The antibody fragment studied here covers a mostly helical surface near the C-terminus of a PABC domain-containing protein from Glomus cerebriforme. The patch mixes leucine, isoleucine and valine with glutamines and charged side chains. All structures and outcomes below are model predictions, untested by experiment.

Target sequence: MTLSPKERSLCLFNEQYLNKKIIEADAALKFANTEQYKEIEKFMETLKNKPLNEQKQKLGDRLFPKIKNLGLKSATASKVTIKLLDTDDLYELAYSMDDKEKLQQMVIAATKVIQSKLKV

Starting antibody: VH: EVKLEESGGGLVQAGGSMKLSCVASGFTLSKHWMNWVRQSPEKGLEWVAEILNKKYDYATHYAESVKGRFSISRDDSRSTVYLQMNNLRAEDTGIYYCTRNQSEKGFAMDYWGQGTSVTVSS VL: DIVLTQSPASLAVSPGQRATISCRPSESDTEFLFKLMNWFQQKPGQPPKLLIYAASELDSGVPARFTGSGSGTDFSLNIHPMEEDDIAMYFCQQLDFALMTFGGGTKLEIK

Backbone model:
Amino acid sequence: MTLSPKERSLCLFNEQYLNKKIIEADAALKFANTEQYKEIEKFMETLKNKPLNEQKQKLGDRLFPKIKNLGLKSATASKVTIKLLDTDDLYELAYSMDDKEKLQQMVIAATKVIQSKLKV
Amino acid sequence: EVKLEESGGGLVQAGGSMKLSCVASGFTLSKHWMNWVRQSPEKGLEWVAEILNKKYDYATHYAESVKGRFSISRDDSRSTVYLQMNNLRAEDTGIYYCTRNQSEKGFAMDYWGQGTSVTVSS
Amino acid sequence: DIVLTQSPASLAVSPGQRATISCRPSESDTEFLFKLMNWFQQKPGQPPKLLIYAASELDSGVPARFTGSGSGTDFSLNIHPMEEDDIAMYFCQQLDFALMTFGGGTKLEIK
């Protein structure tokens, strides 16, 4: 027994869609179960009820060394750290800062924004 | 299915003006930074201008050779990027490509249009 | 300003052999020290096509015979085994701070 061309095409489309959703869900579950994620969650919980400026200070203390380790000079690393902390989503920043590739993307973007403001 | 289609090139006198357009399809333009890159036999490939997306306040950057004369802009609702070129010079002659950056590829230019030809006569 | 020096300017390689193209960024006083080296292929009458990003990552659909390597001020593109479909111009490109710089290109031909 063989599937028609139409039935075969529909099965392939559904399989591709489901595989994409499974991959996305699997990645989220693996990250949520890592010791890295759990440590960041605990850290952010300690900040939850503090004033925003204190939350930014504490997160910035973690973020700055990681940015500097990408090879930036201290003055530039400080400016980039401040720029990244100017965000609506400190949780996203906190969970992203230990992903080297994601951190590089954020640093590149922040650097371009900083440079555009120096003298357009 | 990603496509970038440039238009608006042609022959123009030195000192003149020209506006290039780049229509994007097959992807969501508003999620990408966009660039113009030009090519000539004398200079090879030369980056011209970049415009970031709305998340980064549409920040722009220009090569020193075109700063003050060229202006990059975008209209995300029309999926279109523009390059306004003023006070054109002979050295601006070349093929102008529209290209996009992909953040997940270190902002590499992963798709290029076919280009539009600009010839600046003296 | 960063200059990317590609060498050789022209290279002829027999099918099945190895082609090696070098890209050397000039040293400059910059605030942004890591380098994102990209490689592009351009065939006659076509726009450039991304081959390799971040020095060594193959773009989707690029054959495994293309290999990027290097760091600092010494980067290379290797093609092994060389095929006739690989006849093209090759360009390196680097993000340096807020600027993007291209190398002068290398013409690759069949010997």
């Amino acid at each position: 027994m063989t599937l028609s061309p139409k039935e075969r095409s529909l099965c392939l489309f559904n399989e591709q869609y489901l595989n994409k959703k499974i991959i996305e869900a699997d990645a989220a579950l693996k990250f949520a179960n890592t010791e890295q994620y759990k440590e960041i969650e605990k850290f952010m919980e300690t900040l939850k009820n503090k004033p925003l400026n204190e939350q930014k200070q504490k997160l910035g203390d973690r973020l700055f060394p990681k940015i500097k380790n990408l090879g930036l000079k201290s003055a530039t690393a400080s400016k980039v750290t401040i720029k990244l902390l100017d965000t609506d989503d400190l949780y996203e920043l906190a969970y992203s800062m230990d992903d080297k590739e994601k951190l590089q993307q954020m640093v590149i973007a922040a650097t371009k924004v900083i440079q555009s403001k120096l003298k357009v | 299915e990603v496509k970038l289609e440039e238009s608006g090139g042609g022959l123009v006198q030195a000192g003149g003006s020209m506006k290039l357009s780049c229509v994007a399809s097959g992807f969501t333009l508003s999620k990408h930074w966009m660039n113009w890159v030009r090519q000539s036999p004398e200079k090879g490939l030369e980056w011209v201008a970049e415009i970031l997306n709305k998340k980064y306040d549409y920040a722009t950057h220009y090569a020193e050779s075109v700063k003050g004369r060229f202006s990059i802009s975008r209209d995300d609702s029309r999926s279109t990027v523009y390059l306004q070129m003023n006070n054109l010079r002979a050295e601006d002659t070349g093929i102008y490509y529209c290209t996009r950056n992909q953040s997940e590829k270190g902002f590499a230019m992963d798709y290029w249009g076919q280009g539009t030809s600009v010839t600046v006569s003296s | 300003d960063i200059v990317l020096t590609q060498s050789p300017a022209s290279l002829a390689v027999s099918p099945g052999q190895r082609a090696t193209i070098s890209c050397r960024p000039s040293e400059s006083d910059t605030e942004f020290l890591f380098k994102l080296m990209n490689w592009f292929q351009q065939k006659p009458g076509q726009p450039p096509k991304l081959l390799i990003y971040a020095a060594s990552e193959l773009d989707s659909g690029v054959p495994a015979r293309f290999t990027g390597s290097g760091s600092g001020t010494d980067f290379s593109l290797n093609i092994h085994p060389m095929e006739e479909d690989d006849i093209a111009m090759y360009f390196c490109q680097q993000l340096d701070f807020a600027l993007m710089t291209f190398g002068g290109g290398t013409k690759l031909e069949i010997k």

Numbering runs sequentially along each chain. Antibody residues are marked heavy or light, and all others belong to the target. At the start, heavy W33, heavy F107 and light F34 gather around I108, while heavy E50 forms a salt bridge with K112. Each trial is built on the current lead, initially this antibody, and compared with it.

Problem: What happens with heavy F107I in CDR-H3 and light E31A in CDR-L1?

Solution: The predicted effect is negative, and the starting antibody remains the lead. Heavy F107 lies against Q105 and I108, but isoleucine reaches only I108. Light E31 gives up a hydrogen bond to T76, and its alanine replacement merely grazes G71 and L72. Light F34 picks up L72. The smaller side chain at heavy 107 may cover the helix less well, though neither swap is tested alone.

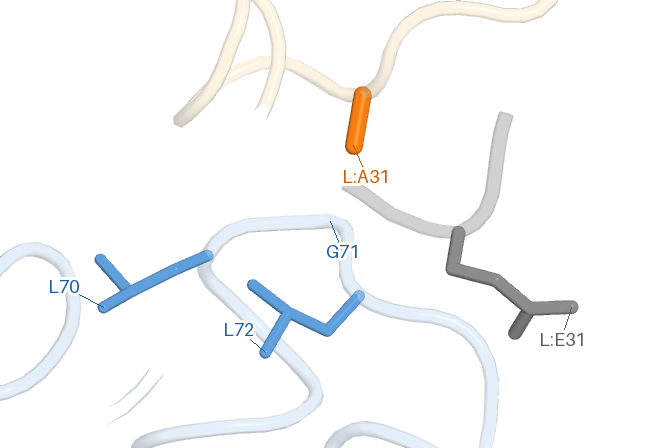
Light E31A near target L70, G71 and L72, with the old binder overlaid on the new pose, the old side chain gray, the new one orange and target residues blue. Throughout, dashed lines are the polar contacts of just the one model drawn; some don't hold up in repeat predictions, and the text doesn't count them.

Problem: How does the lead respond to heavy Y56F in CDR-H2 together with light F34P in CDR-L1?

Solution: The prediction is essentially unchanged, so neither swap is kept. Heavy 56 still meets A109 and V113 without its hydroxyl, suggesting that this group contributes little. Proline at light 34 keeps L70 but loses the phenylalanine's reach to Q104 and I108. The contacts do not explain why that loss is tolerated.

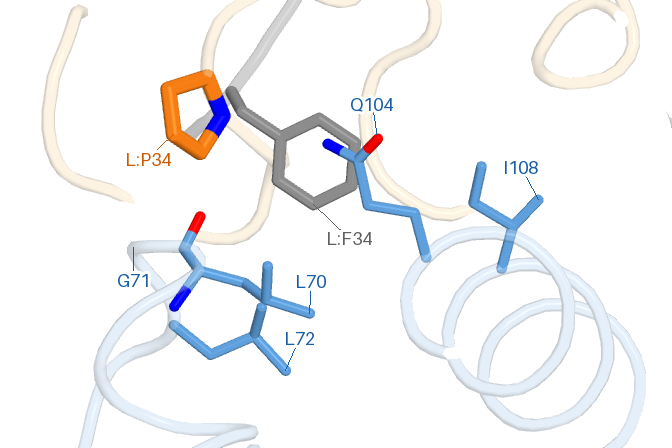
Light F34P with target L70, G71, L72, Q104 and I108.

Problem: Suppose two CDR-L1 neighbours change together, light E31N and light F32L. What follows?

Solution: The predicted effect is positive, and this becomes the current lead. Light 31 loses its hydrogen bond to T76 and light 32 leaves I108, with neither new residue holding a steady contact. In CDR-L3, light F97 gains I114 and light L99 gains Q115, while framework residue heavy H61 loses its hydrogen bond to the K112 backbone and its contact with S116. The antibody may be settling differently, but the contacts give no clear reason for the improvement.

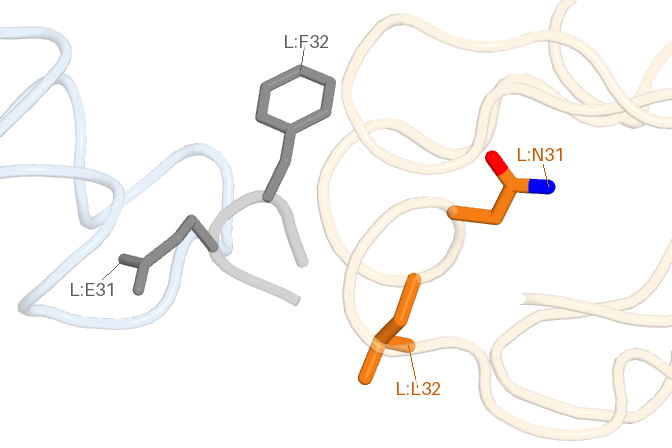
Light F32L and light E31N, with the old binder overlaid on the new pose and no target residue close enough to draw.

Problem: What comes of combining heavy Y56N in CDR-H2, heavy S103Q in CDR-H3 and light E57R in CDR-L2?

Solution: Together they have a positive predicted effect, and all three enter the lead. Light E57 has no stable partner, whereas arginine forms a salt bridge with E101, plausibly because it puts positive charge beside an acidic residue. Heavy Q103 retains the serine's backbone hydrogen bond to Q105 and adds side-chain bonding and packing there. Heavy N56 keeps V113 but releases A109.

Elsewhere, heavy D57 pairs with K83, heavy A59 meets V113 and heavy H61 regains the K112 backbone. Light D29 loses its salt bridge to K73, and light F97 leaves I114. No single swap can take the credit.

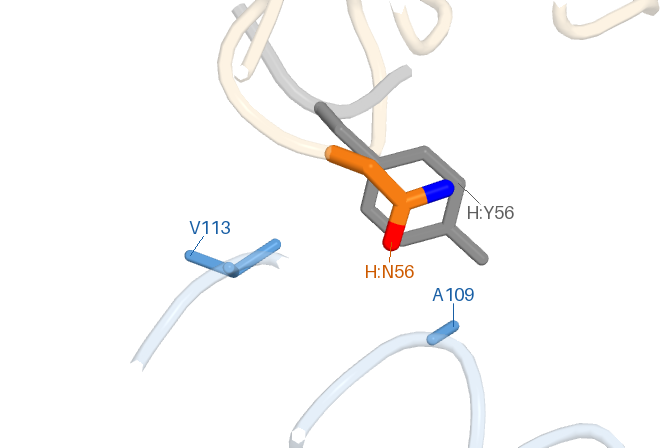
Heavy Y56N beside target A109 and V113.

Problem: Does it matter if light N31E restores the CDR-L1 glutamate while light L99F enlarges a CDR-L3 residue?

Solution: The predicted effect is neutral, and the lead stands. Light N31 only brushes L70 and G71, while glutamate rests against G71 and K73. Light 99 goes from a faint touch on K112 to no steady contact, and light A98 loses Q115. Either both positions matter little or the changes offset each other.

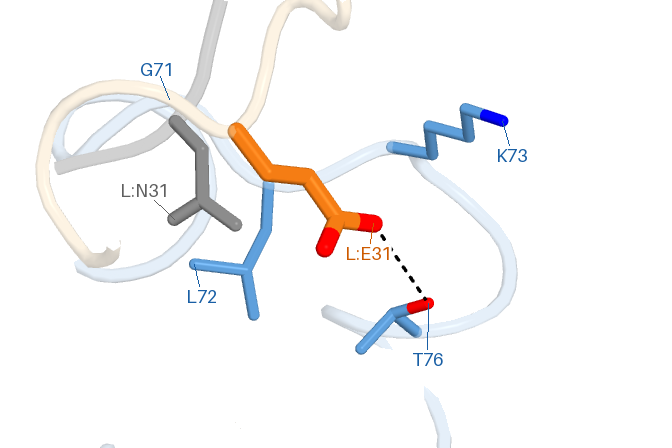
Light N31E with target G71, L72, K73 and T76.

Problem: What is the result of heavy W33E in CDR-H1 with heavy E104S in CDR-H3?

Solution: The predicted effect is strongly negative, and both are discarded. The tryptophan spans I108, A109 and K112. Glutamate makes a salt bridge with K112 but abandons the two nonpolar residues. Heavy 104 only skims Q105 before and after. Heavy A59 also loses V113, and hydrogen bonds from heavy Q103 to Q105 and light F97 to K112 disappear. A likely reading is that another charge pair cannot replace nonpolar coverage here.

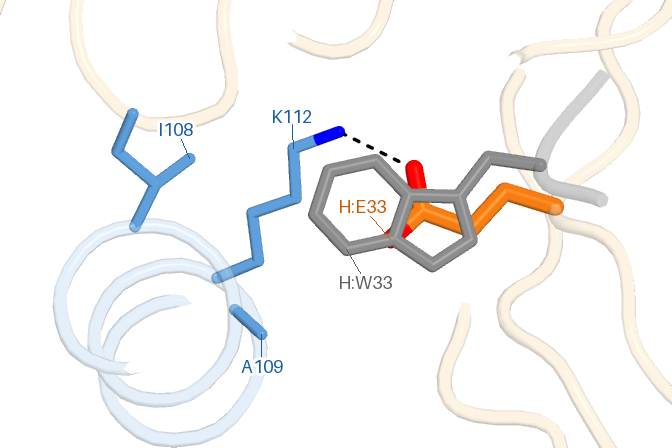
Heavy W33E facing target I108, A109 and K112.

Problem: How do heavy W33Y, light L32M and light F97Y, in CDR-H1, CDR-L1 and CDR-L3, fare together?

Solution: The outcome is again strongly negative in the prediction, and the lead is retained. In the lead, heavy W33 covers I108, A109 and K112, and light L32 now touches L70 and Q104. Light F97 meets T111 and Q115 and hydrogen-bonds to K112 through its backbone. The variant cannot be placed reliably on the target, so its contacts are unknown. Both tyrosines introduce hydroxyls that would need partners if buried, but that explanation is only a guess.

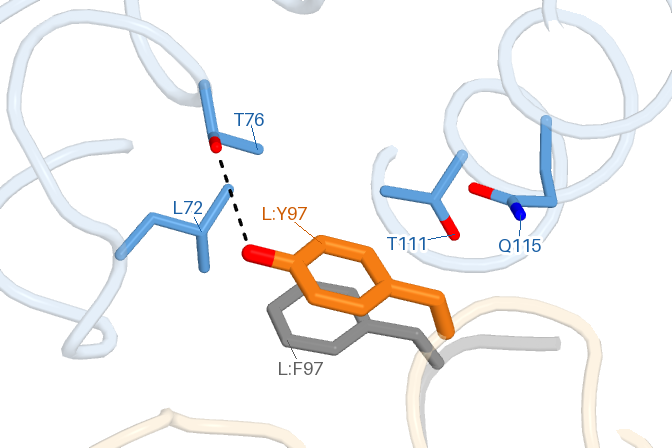
Light F97Y with target L72, T76, T111 and Q115.

Problem: What if CDR-H2 takes heavy L52M and heavy A59Q while CDR-L1 takes light L36E?

Solution: A large negative effect is predicted, so none is carried forward. Methionine extends heavy 52 from K112 to A109 and V113 as well, while glutamine moves heavy 59 from V113 to S116. Light L36 lies against I108, but glutamate there finds no steady partner. Light L33 gains L72 and light F34 gains I108, whereas heavy Q103 loses its side-chain hydrogen bond and light A98 leaves Q115. Placing charge beside the hydrophobic I108 is a plausible cost, though the heavy swaps may share the blame.

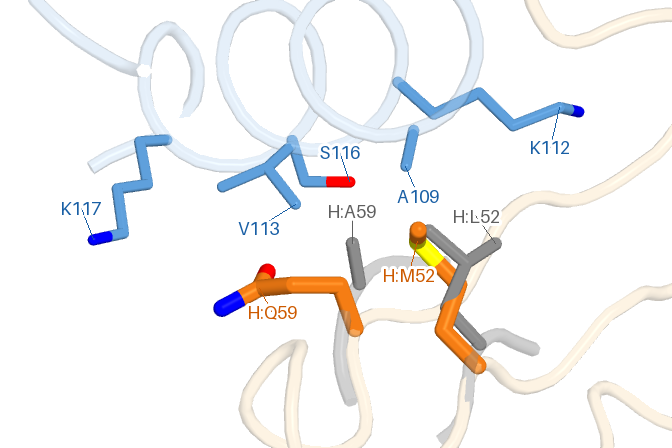
Heavy L52M and heavy A59Q with target A109, K112, V113, S116 and K117.

Problem: What do heavy D57E in CDR-H2 and heavy G106F in CDR-H3 do?

Solution: Their predicted effect is positive, and both join the current lead. Heavy D57 pairs with K83. Glutamate, one carbon longer, keeps that salt bridge, adds one to K117 and leans against V113. Heavy G106 has no steady contact, but phenylalanine lies across E101, Q104 and Q105, whose carbon-rich stems can support a ring. Heavy Q103 loses its side-chain hydrogen bond. Either swap, or both, could account for the gain.

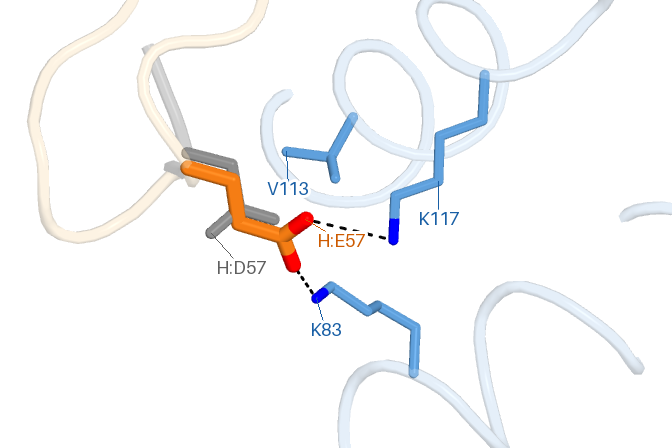
Heavy D57E with target K83, V113 and K117.

Problem: How does the design fare with heavy F107Y in CDR-H3 and light L33Q in CDR-L1?

Solution: No real change is predicted, and the lead stays. Tyrosine preserves the ring's contacts with Q105 and I108 and adds a hydrogen bond to the Q105 backbone. Light L33 covers L70, G71 and L72, while glutamine drops L72. An extra hydrogen bond need not bring a net gain, since polar groups give up water to form it.

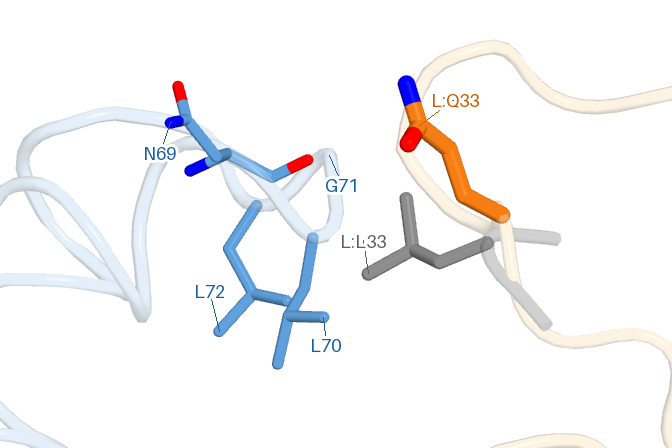
Light L33Q with target N69, L70, G71 and L72.

Problem: And if light L33Q is paired instead with heavy W33F in CDR-H1?

Solution: This too is neutral in the prediction, and it is not adopted. Phenylalanine keeps A109 and K112, the residues heavy W33 touches in the current lead. Light Q33 loses G71 and L72 but stays against L70 and hydrogen-bonds to the N69 and L70 backbones. Heavy F107 gains A109, while heavy Q103 loses its backbone bond to Q105. A smaller nonpolar ring seems sufficient at heavy 33.

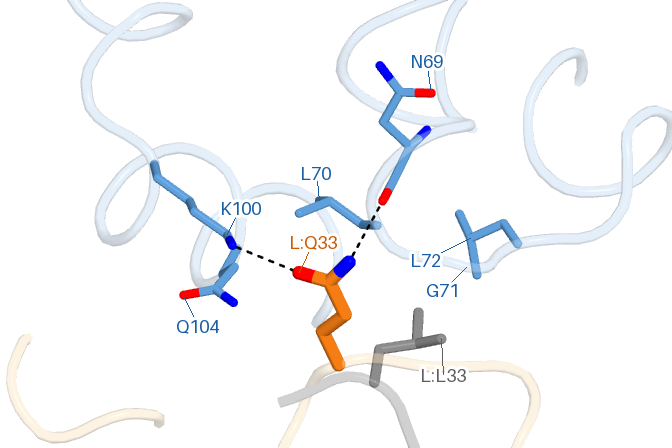
Light L33Q with target N69, L70, G71, L72, K100 and Q104.

Problem: What happens when light M100Q in CDR-L3 accompanies heavy F107Y and light L33Q?

Solution: The predicted effect remains neutral, leaving the lead in place. Heavy Y107 again keeps Q105 and I108 and bonds to the Q105 backbone. Light Q33 trades G71 and L72 for a backbone hydrogen bond with L70. Light M100 hardly reaches K112, and glutamine makes no lasting contact. Because the other two swaps are also neutral without it, light M100Q appears to matter little.

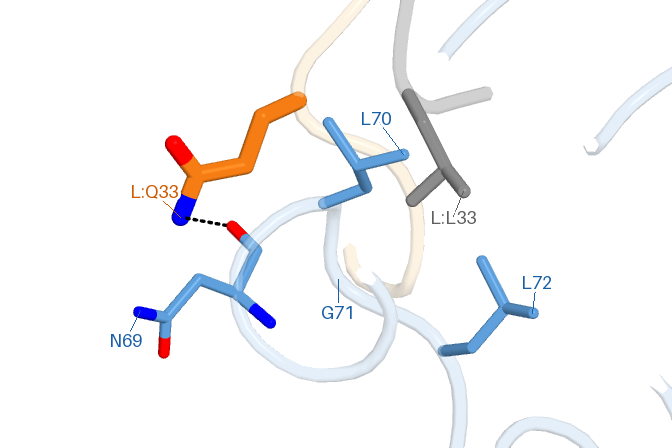
Light L33Q beside target N69, L70, G71 and L72.

Problem: What follows from heavy E57V in CDR-H2 and light F97Y in CDR-L3?

Solution: The predicted effect is negative, and both are dropped. Valine keeps V113 but cannot form the glutamate's salt bridges to K83 and K117. Light F97 touches I108 and T111, while tyrosine retains only T111. Heavy A59 also loses V113. The missing charge pairs and the reduced coverage of I108 are both plausible causes.

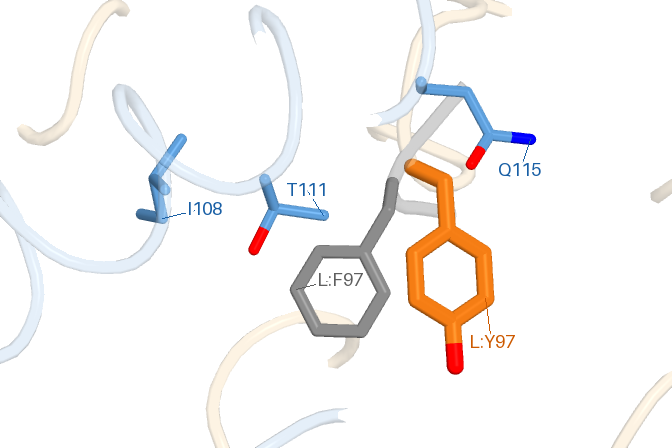
Light F97Y with target I108, T111 and Q115.

Problem: Do heavy L29F in CDR-H1 and heavy Q103A in CDR-H3 alter the outcome?

Solution: The prediction stays about level, and the lead is unchanged. Heavy 29 has no steady target contact as either residue. Alanine at heavy 103 gives up packing against Q105 but keeps the backbone hydrogen bond, suggesting that the glutamine side chain is dispensable in this lead.

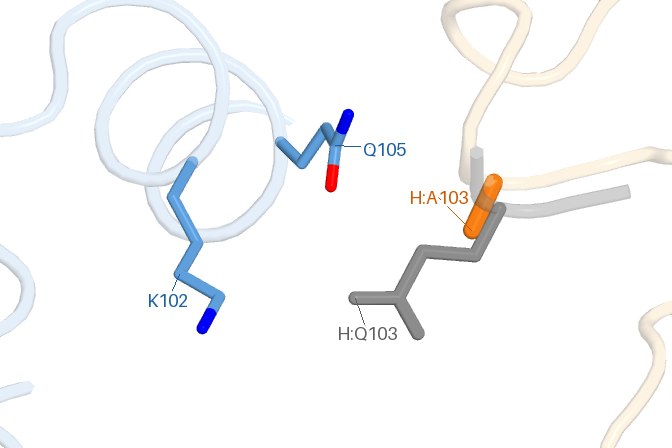
Heavy Q103A near target K102 and Q105.

The best design overall carries heavy Y56N, D57E, S103Q and G106F with light E31N, F32L and E57R. Its predicted improvement over the start is large, and its interface is modelled with confidence.

Final antibody: VH: EVKLEESGGGLVQAGGSMKLSCVASGFTLSKHWMNWVRQSPEKGLEWVAEILNKKNEYATHYAESVKGRFSISRDDSRSTVYLQMNNLRAEDTGIYYCTRNQQEKFFAMDYWGQGTSVTVSS VL: DIVLTQSPASLAVSPGQRATISCRPSESDTNLLFKLMNWFQQKPGQPPKLLIYAASRLDSGVPARFTGSGSGTDFSLNIHPMEEDDIAMYFCQQLDFALMTFGGGTKLEIK

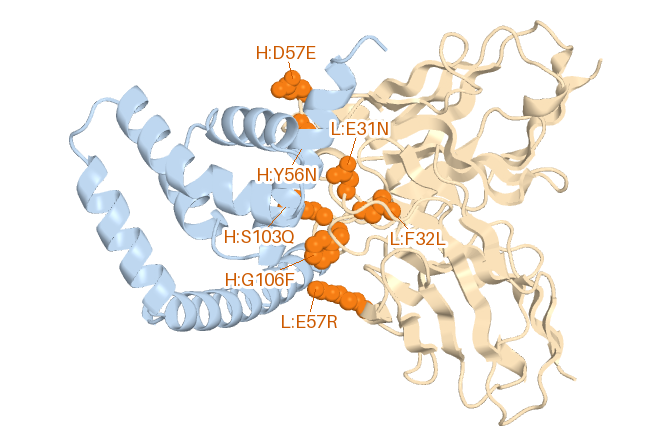
The whole final complex, with the target pale blue, the binder pale orange and side chains that differ from the start as orange spheres.

For this target, the predictions favor nonpolar coverage of the helix around I108, A109 and the stem of K112. That means tryptophan or phenylalanine at heavy 33, phenylalanine or tyrosine at heavy 107, leucine at light 36 and phenylalanine at light 97, with a further ring at heavy 106 over E101, Q104 and Q105. They also favor complementary charges around that patch: heavy E50 for K112, heavy E57 for K83 and K117, and light R57 for E101. Light 31, 33 and 100 and heavy 103 appear more permissive.

Most of these preferences are inferred from combined swaps. With that caution, the predictions argue against acidic residues at heavy 33 or light 36, tyrosine at light 97, removing the ring at heavy 107 and removing the charge at heavy 57.